# Reading a minibinder's interface with a DUF1990 protein

How does a small protein hold a surface that is both greasy and highly charged? Our target, a DUF1990 domain-containing protein from Actinomycetospora, offers a helix where hydrophobic side chains lie among arginines, next to strands rich in arginine and histidine. Covering the nonpolar groups pays, but any polar group that loses its water needs a new partner.

Target sequence: MRLGAHPDPAGALRTIAGFELNYDPADTEGRGWHHDRVRHLLGDEEPGEPVPDGPFAIACGLVHDYEFAEPKIMHAYFHHDAELVGRNMLLEGRFAILRFPMGVRVDAEVDEVRDRADGTRERTWGWSYRTLEHHLERGRLVYEVIKNLDTGRVEFVMTGVSSRARIPNPIVALGFGVFGRMTQTRFYRLAGRRLARLVAEIYAGAERPVPRRVGPGDVVVAPTD

The starting minibinder, 63 residues long: SLTELIKAALRHQIKFVQRYKKEQKEDEEAQGDTDTIDGDTGGMSPEWNDALERKLRSLLRNV

Predicted starting complex, target first:
Amino acid sequence: MRLGAHPDPAGALRTIAGFELNYDPADTEGRGWHHDRVRHLLGDEEPGEPVPDGPFAIACGLVHDYEFAEPKIMHAYFHHDAELVGRNMLLEGRFAILRFPMGVRVDAEVDEVRDRADGTRERTWGWSYRTLEHHLERGRLVYEVIKNLDTGRVEFVMTGVSSRARIPNPIVALGFGVFGRMTQTRFYRLAGRRLARLVAEIYAGAERPVPRRVGPGDVVVAPTD
Amino acid sequence: SLTELIKAALRHQIKFVQRYKKEQKEDEEAQGDTDTIDGDTGGMSPEWNDALERKLRSLLRNV
């Protein structure tokens, strides 16, 4: 836990690069584990392959850059030029003047066409991360942009498996016991609203936000204010 | 002073709960249209949120 702005994101990124996962990915079904799936409509395109510069393509770019997160509650620092799989990200949760730096690592990227039970097909692009040592939560979060190729519907889906990590600071542990799940559900809600708004604005001609450079080399922060 | 810091923290927590309740109500209204399946993700019930706000206001009053 930290007060104020982050003083050295590049140093923190080097530190978390040495961290291991803070949980066993094979062991996520016990007590205290939440399984979440949250879906938001982003818009529609003509059926078929994703339309160039359409809602699907716009959303994929924003999701790649972590621009969907609500700036009031979450920022991420990362090396913008890093390969997506294996990318370390320093997340910074915000609660009043308090800042909670937490490391994650991207474990997968998905780009595939899936069959639906209703006989339609969907194109899915997304990525996921897993939590590292000293994170306040433990688990995995999957971000996916999905176009139904037959209807043209474009959606954003977040899938999470998470539990509260052991928190040695008793004041932080108590606060997380009361507000932690509220903050987590608020993250999903506001992320979906922000992504849908940005997609609509950019599709209508607004400039796409780009993560802001904040350190040496290619270190950036997202989302843009 | 310590008292003023505690009061400021409690006021912020009350505002957070109020904002959460407003956002939850907005989502419930949107879900009646086209939004999420299954899922509000197990967020706190409106009754629990109301009780939490009342508790925080009581604590602020007694600081």
């Amino acid at each position: 836990m930290r007060l104020g702005a982050h003083p050295d994101p590049a140093g923190a990124l080097r530190t978390i690069a040495g961290f291991e996962l803070n949980y066993d990915p094979a062991d996520t079904e016990g007590r205290g584990w939440h399984h979440d799936r949250v879906r938001h409509l982003l818009g529609d395109e003509e059926p078929g392959e994703p339309v160039p510069d359409g809602p699907f393509a716009i959303a994929c770019g924003l999701v790649h850059d972590y621009e969907f997160a609500e700036p009031k509650i979450m920022h991420a620092y990362f090396h913008h030029d890093a390969e997506l799989v294996g990318r370390n990200m320093l997340l910074e949760g915000r609660f009043a003047i308090l800042r909670f730096p937490m490391g994650v690592r991207v474990d997968a990227e998905v780009d595939e066409v899936r069959d639906r039970a209703d006989g339609t097909r969907e194109r899915t692009w997304g990525w996921s991360y897993r939590t590292l040592e000293h994170h306040l939560e433990r688990g995995r979060l999957v971000y996916e942009v999905i176009k139904n190729l037959d209807t043209g519907r474009v959606e954003f889906v977040m899938t999470g498996v998470s539990s509260r990590a052991r928190i040695p600071n008793p004041i932080v542990a108590l606060g997380f016991g009361v507000f932690g799940r509220m903050t987590q559900t608020r993250f999903y809600r506001l992320a979906g609203r922000r992504l849908a708004r940005l997609v609509a604005e950019i599709y209508a001609g607004a400039e796409r936000p780009v993560p802001r450079r904040v350190g040496p080399g290619d270190v950036v922060v997202a989302p843009t204010d | 002073s310590l008292t003023e810091l505690i009061k400021a923290a409690l006021r912020h927590q009350i505002k957070f709960v109020q904002r959460y309740k407003k956002e939850q109500k907005e989502d419930e209204e949107a879900q009646g249209d086209t939004d999420t399946i299954d899922g509000d993700t197990g967020g706190m019930s409106p009754e629990w949120n109301d009780a939490l706000e009342r508790k925080l206001r009581s604590l602020l009053r007694n600081v």

All structures and outcomes here are computed, and none comes from measurement. Each candidate is made from the reference, the best design so far, and compared with it. Mutations carry forward only when a candidate becomes the reference.

## T41D

Binder T41 sits in a loop and has no steady contact with the target. Should we label T41D a gain, a loss or neutral for predicted binding?

Prediction: Neutral. The aspartate only grazes target H34 and R181, apparently too lightly to matter. Elsewhere, binder L52 settles against target M182.

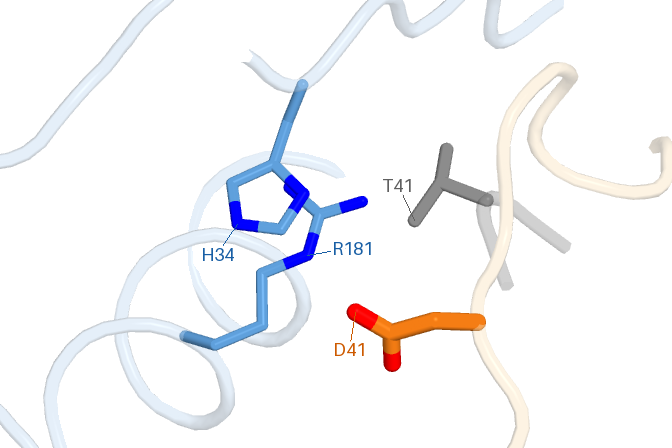
T41D near target H34 and R181, with the old binder laid onto the new pose, the old side chain gray, the new one orange and target residues blue. The close-ups each come from a single predicted structure, whose polar contacts are dashed; the discussion ignores those that don't recur across predictions.

## Y20I and M44Q

Y20, on the binder's first helix, rests against target M182 and R186 and hydrogen-bonds to T185. Binder loop residue M44 touches target R181 and M182. Would Y20I with M44Q be a step backward?

Prediction: Yes, modelled binding worsens, and no reliable pose emerges. Both mutations may disturb the packing around target M182, but we cannot divide the blame.

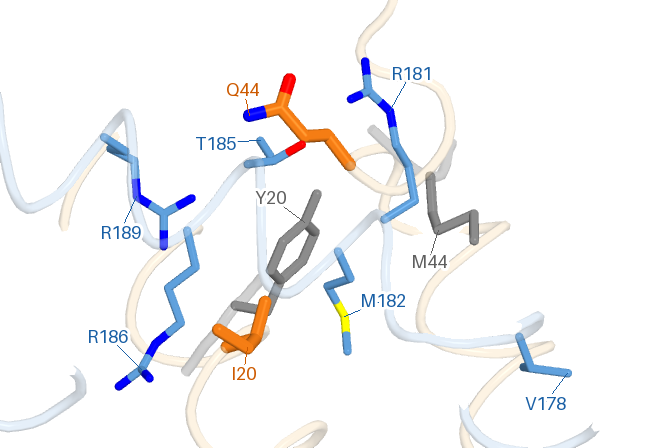
Y20I and M44Q with target V178, R181, M182, T185, R186 and R189.

## E26A

E26, on the binder's first helix, forms a salt bridge with target R193. Is E26A worth pursuing?

Prediction: Not for binding, which is expected to stay about the same. Alanine hardly reaches R193. The bridge may be dispensable because binder D27 also pairs with that arginine in the reference.

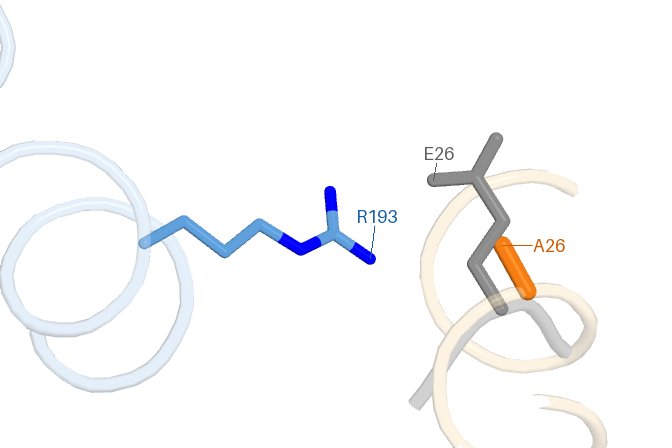
E26A beside target R193.

## F16G and D35L

F16, on the binder's first helix, nestles among target F95, F179 and M182, while D35, on its strand, brushes target R39. Is F16G with D35L a gain, a loss or neutral?

Prediction: A loss, with no dependable pose. Glycine removes an aromatic ring and tends to loosen helices, making it a plausible cause, although the pair does not isolate it.

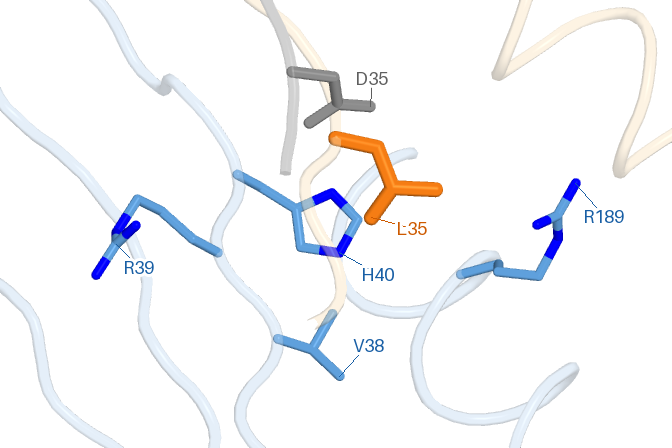
D35L with target V38, R39, H40 and R189.

## R19Q

R19, on the binder's first helix, puts a positive charge near target R186. Would R19Q set the binder back?

Prediction: No, it is more like standing still. Glutamine makes only glancing contact with R186, and removing the like charge seems insufficient to move the ranking.

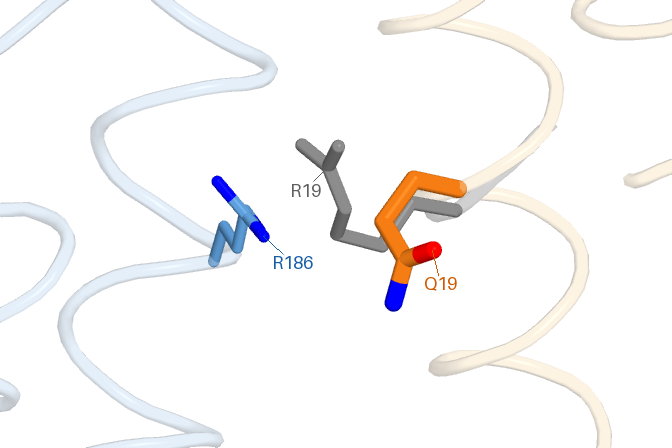
R19Q beside target R186.

## E23A

E23, on the same binder helix, lies against target R186, forms a salt bridge with it and has a backbone hydrogen bond to target R193. Is E23A worth pursuing?

Prediction: No, it is expected to bind worse, and its placement is uncertain. Unlike binder E26, this glutamate appears to supply pairing and packing that its neighbors cannot replace.

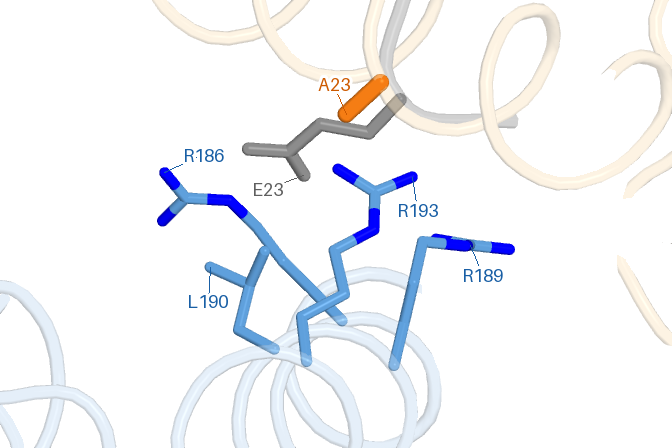
E23A laid onto the earlier design's pose, with target R186, R189, L190 and R193.

## D35V and W48Y

Binder strand residue D35 skims target R39, and W48, on the binder's second helix, skims target V178 and M182. How should we label D35V with W48Y: gain, loss or neutral?

Prediction: A large gain, and this candidate becomes the reference. V35 packs against target H40, while Y48 just grazes V178. Backbone hydrogen bonds appear from binder G32 and D33 to target R39, and from D33 to target R153. Valine favors strand geometry and may help align this segment, but neither mutation can take the credit alone.

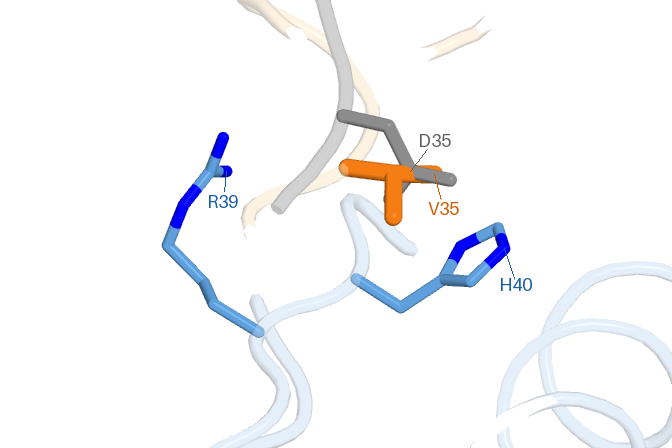
D35V with target R39 and H40.

## E23A and D40H

Binder E23 retains its links to target R186 and R193 and now touches L190. Binder loop residue D40 hydrogen-bonds to the backbone of target H35 and has a backbone hydrogen bond to R181. Would E23A with D40H be a step backward?

Prediction: Yes, computed binding worsens sharply, leaving no trustworthy pose. Since E23A is already harmful alone, we learn little about the histidine.

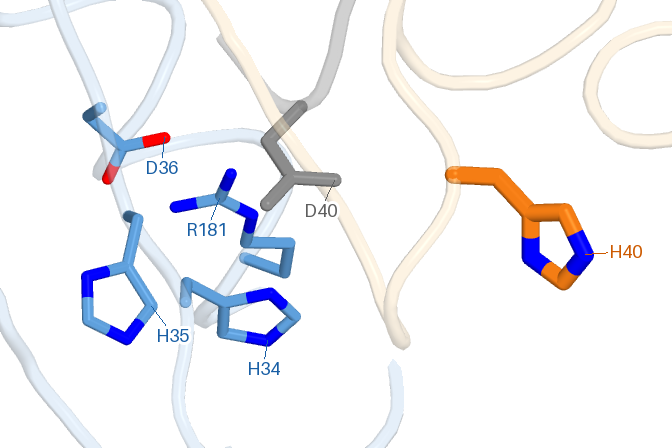
D40H laid onto the earlier design's pose, with target H34, H35, D36 and R181.

## D33E and L52N

Binder loop residue D33 has backbone hydrogen bonds to target R39 and R153, plus a salt bridge to the latter. L52, on the binder's second helix, covers target V178 and M182. Is D33E with L52N worth pursuing?

Prediction: No, it is expected to bind far worse and cannot be placed reliably. Asparagine may suit the greasy patch poorly, or the longer glutamate may upset the loop, or both.

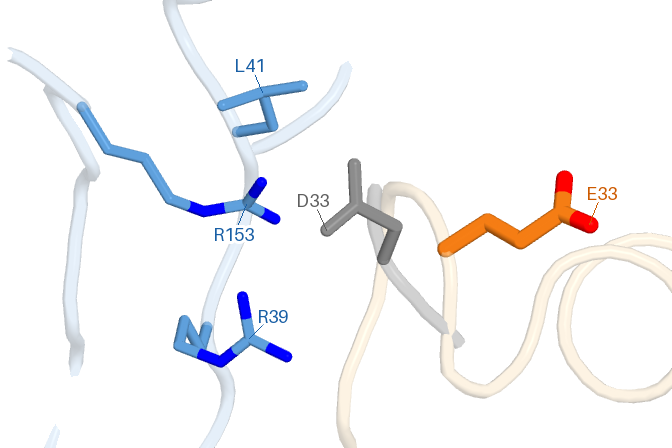
D33E with target R39, L41 and R153.

## T36E

Binder strand residue T36 pairs backbone to backbone with target R39, adding another hydrogen bond and packing there. Does T36E count as a gain, a loss or neutral?

Prediction: A loss. Glutamate merely brushes target R37, and binder G32 and D33 lose their backbone hydrogen bonds to the target. An acid looks attractive among arginines, but the branched, strand-favoring threonine probably keeps the segment aligned.

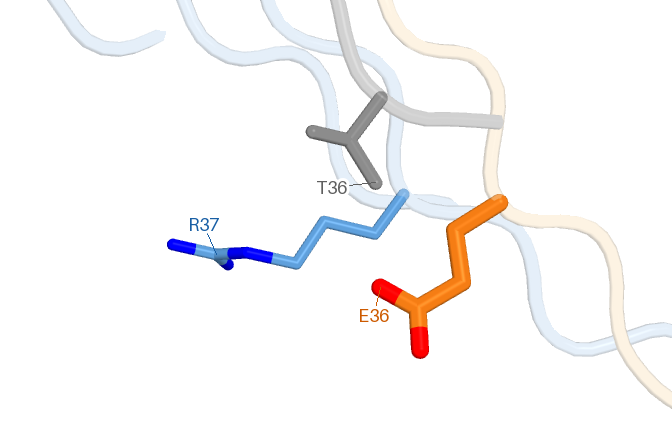
T36E near target R37, with the old binder laid onto the new pose.

## Y20A

From the first helix, binder Y20 still spans target M182 and R186 and hydrogen-bonds to T185. Would Y20A be a step backward?

Prediction: Yes, a long one, and no convincing pose remains. This mutation isolates the tyrosine, suggesting that its ring, its hydroxyl or both help anchor the binder on the target helix.

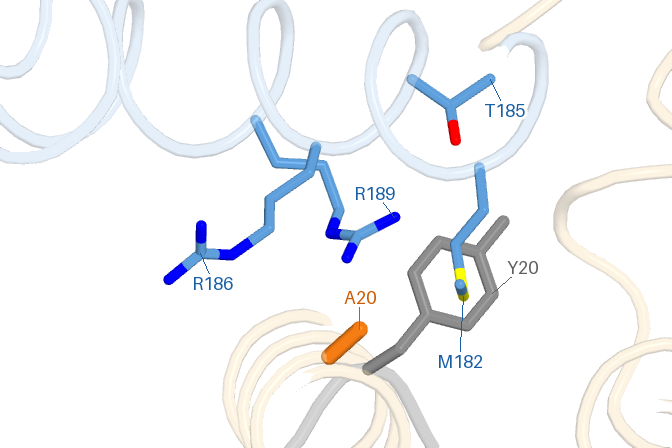
Y20A with target M182, T185, R186 and R189.

## G42D

Binder loop residue G42 makes a backbone hydrogen bond to target R189. Is G42D worth taking further?

Prediction: No, modelled binding is far worse. Aspartate finds no steady partner. Binder Y20 gains a hydrogen bond to R189, but the bonds from binder G32 and D33 to target R39, and from binder T41 to target D36, disappear. The loop may need a conformation that glycine adopts more easily.

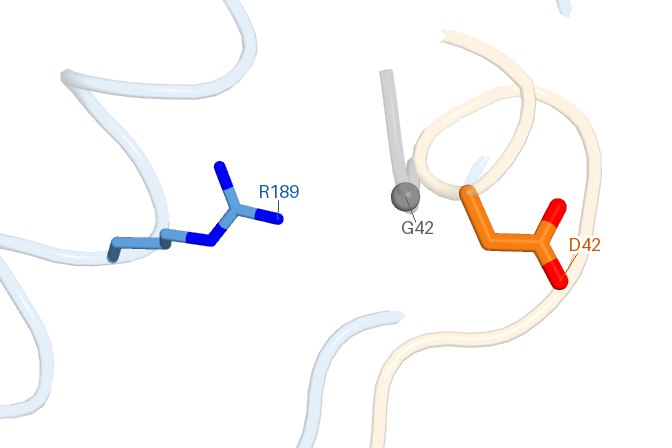
G42D with target R189.

## M44P

In the same binder loop, M44 leans on target R181 and M182. Which label fits M44P: gain, loss or neutral?

Prediction: A large gain, making this the reference. Proline keeps contact with M182, and binder F16, V17 and E23 gain packing against target T183, M182 and R189, respectively. Some contacts lapse, including binder I37 with target V38. Proline restricts the backbone and may hold the loop in a shape that seats the first helix better.

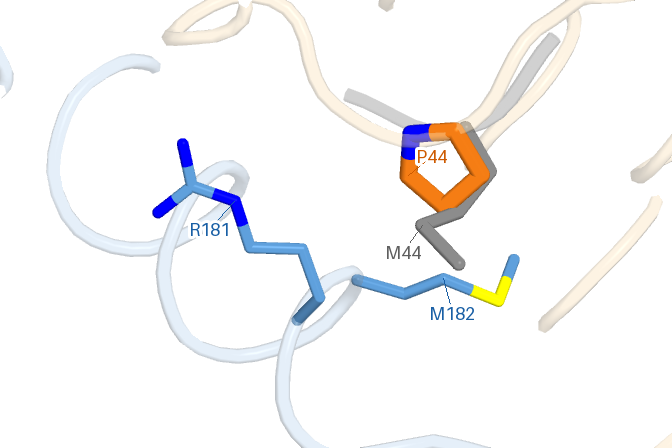
M44P with target R181 and M182.

## T41G

Binder loop residue T41 now touches target D36 and Y188 and hydrogen-bonds to D36 and the backbone of R37. Would T41G cost the binder ground?

Prediction: No, it stays about level. Glycine makes a backbone hydrogen bond to D36. Binder D40 loses a salt bridge to target R181 but pairs with the backbone of target H35, and binder I37 regains target V38. These adjustments may offset the missing side chain.

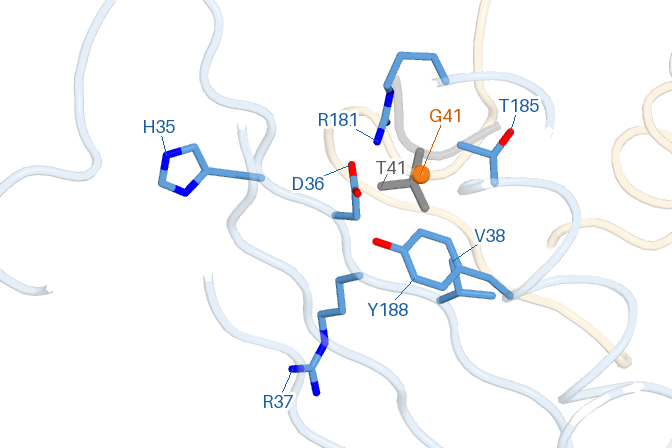
T41G with nearby target residues, including H35, D36, R37, V38 and Y188.

## T41R

The reference keeps T41, with its contacts to target D36, R37 and Y188. Is T41R worth pursuing?

Prediction: No, it is expected to bind far worse. Arginine makes no lasting contact, even with acidic D36. Binder D38 loses its packing against target R37, and binder D40 its backbone hydrogen bond to target R181. As glycine and, in the starting design, aspartate are tolerated, the likely trouble is bulk or positive charge.

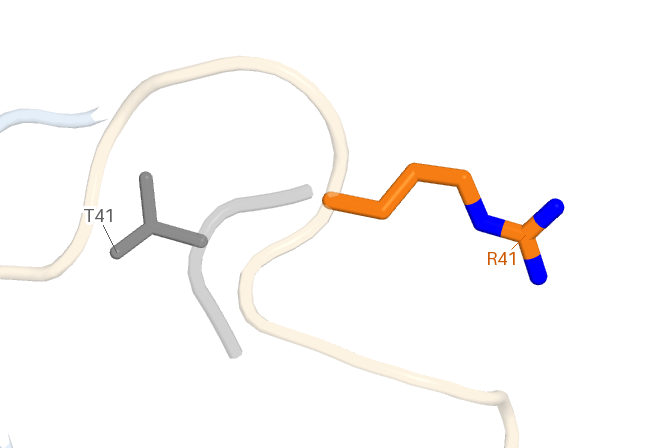
T41R with the old binder laid onto the new pose and no target residue near enough to draw.

## D33L and P44W

Both are binder loop positions: D33 holds target R153 through a salt bridge and a backbone hydrogen bond, and P44 rests on target M182. Is D33L with P44W a gain, a loss or neutral?

Prediction: A large loss. Leucine meets target H40, tryptophan meets target T185 and R189, and new backbone pairing forms. Yet binder F16 loses target F95 and T183, and binder E23 its packing against R189. The new contacts may not repay the loss of the acid or the rigid proline; we cannot tell which matters more.

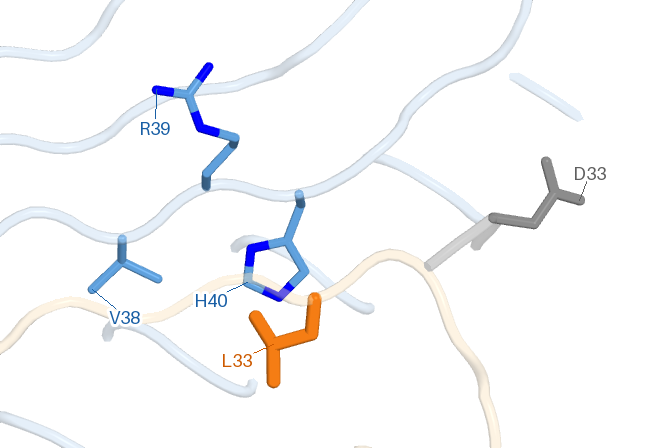
D33L near target V38, R39 and H40, with the old binder laid onto the new pose.

## E23D

On the first helix, binder E23 now packs and forms salt bridges with target R186 and R189, keeping its backbone hydrogen bond to R193. Would E23D be a step backward?

Prediction: Yes, computed binding worsens greatly, despite added contacts elsewhere. Aspartate bridges only to R193. With the same charge but one less methylene, it probably lacks the necessary reach, as does alanine.

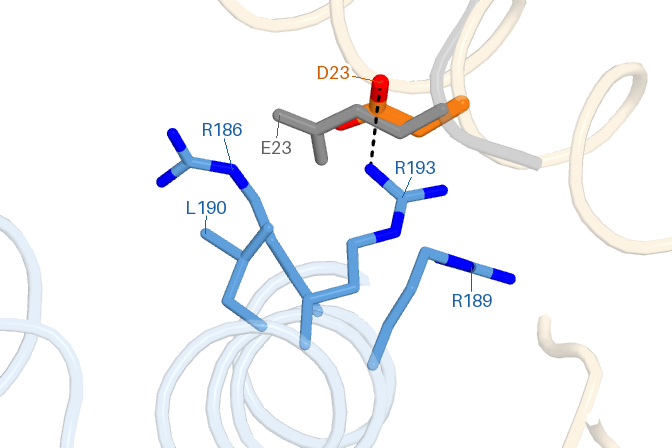
E23D with target R186, R189, L190 and R193.

## R19D

Binder R19 still holds its positive charge on the first helix, close to target R186. Is R19D worth pursuing?

Prediction: Yes, it is expected to bind better, and it becomes the reference. Aspartate scarcely touches R186. Binder T41 gains packing against target R37 and V38, and binder G42 a backbone hydrogen bond to target R189, while binder H12 and F16 lose target F95. Since glutamine is neutral in the starting design, the benefit may come from longer-range attraction to the target's arginines.

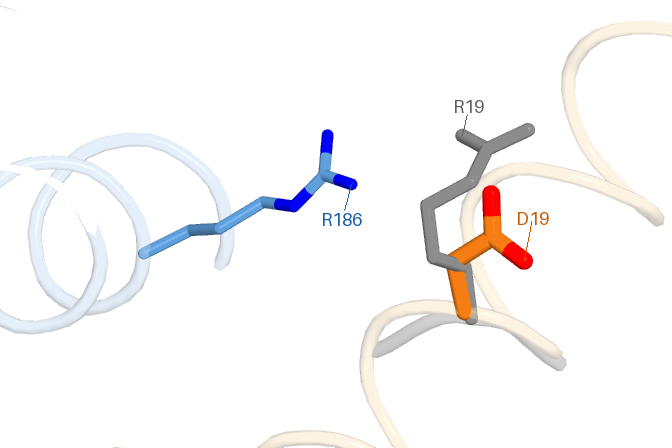
R19D beside target R186.

## The resulting design

The best design overall carries R19D, D35V, M44P and W48Y. It ranks far above the start, and its interface is predicted with confidence.

Its sequence: SLTELIKAALRHQIKFVQDYKKEQKEDEEAQGDTVTIDGDTGGPSPEYNDALERKLRSLLRNV

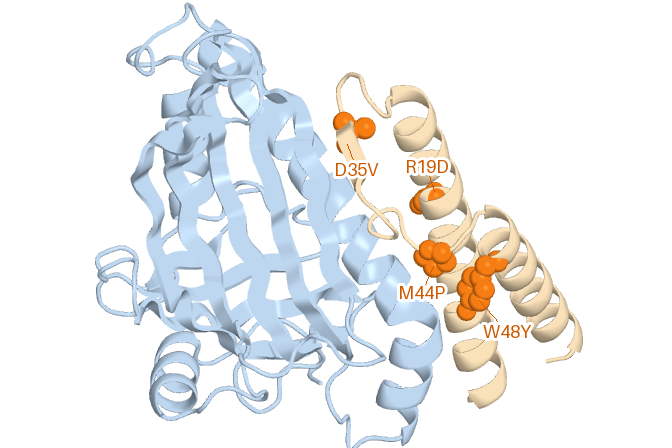
The whole final complex, with the target pale blue, the binder pale orange and side chains that differ from the start as orange spheres.

## What does this target want from a binder?

Against the target helix, the predictions favor hydrophobic packing bordered by acids. Binder Y20 covers target M182 and R186, and binder position 23 appears to need glutamate's reach to R186 and R189. An acid also helps at binder position 19, whereas E26 is dispensable in the starting design. Binder F16 and L52 cover the patch around target F179, though the case for keeping them hydrophobic rests on paired mutations.

Along the target strand, the predictions favor backbone pairing supported by branched side chains: binder T36 and probably V35, whose gain comes jointly with Y48. In the following binder loop, they favor a small residue at 41, glycine at 42 and proline at 44.

They disfavor shortening binder Y20 or E23, placing arginine at 41, and putting glutamate at 36 or aspartate at 42. Even on this arginine-rich surface, added negative charge seems to help only where the binder can keep its shape.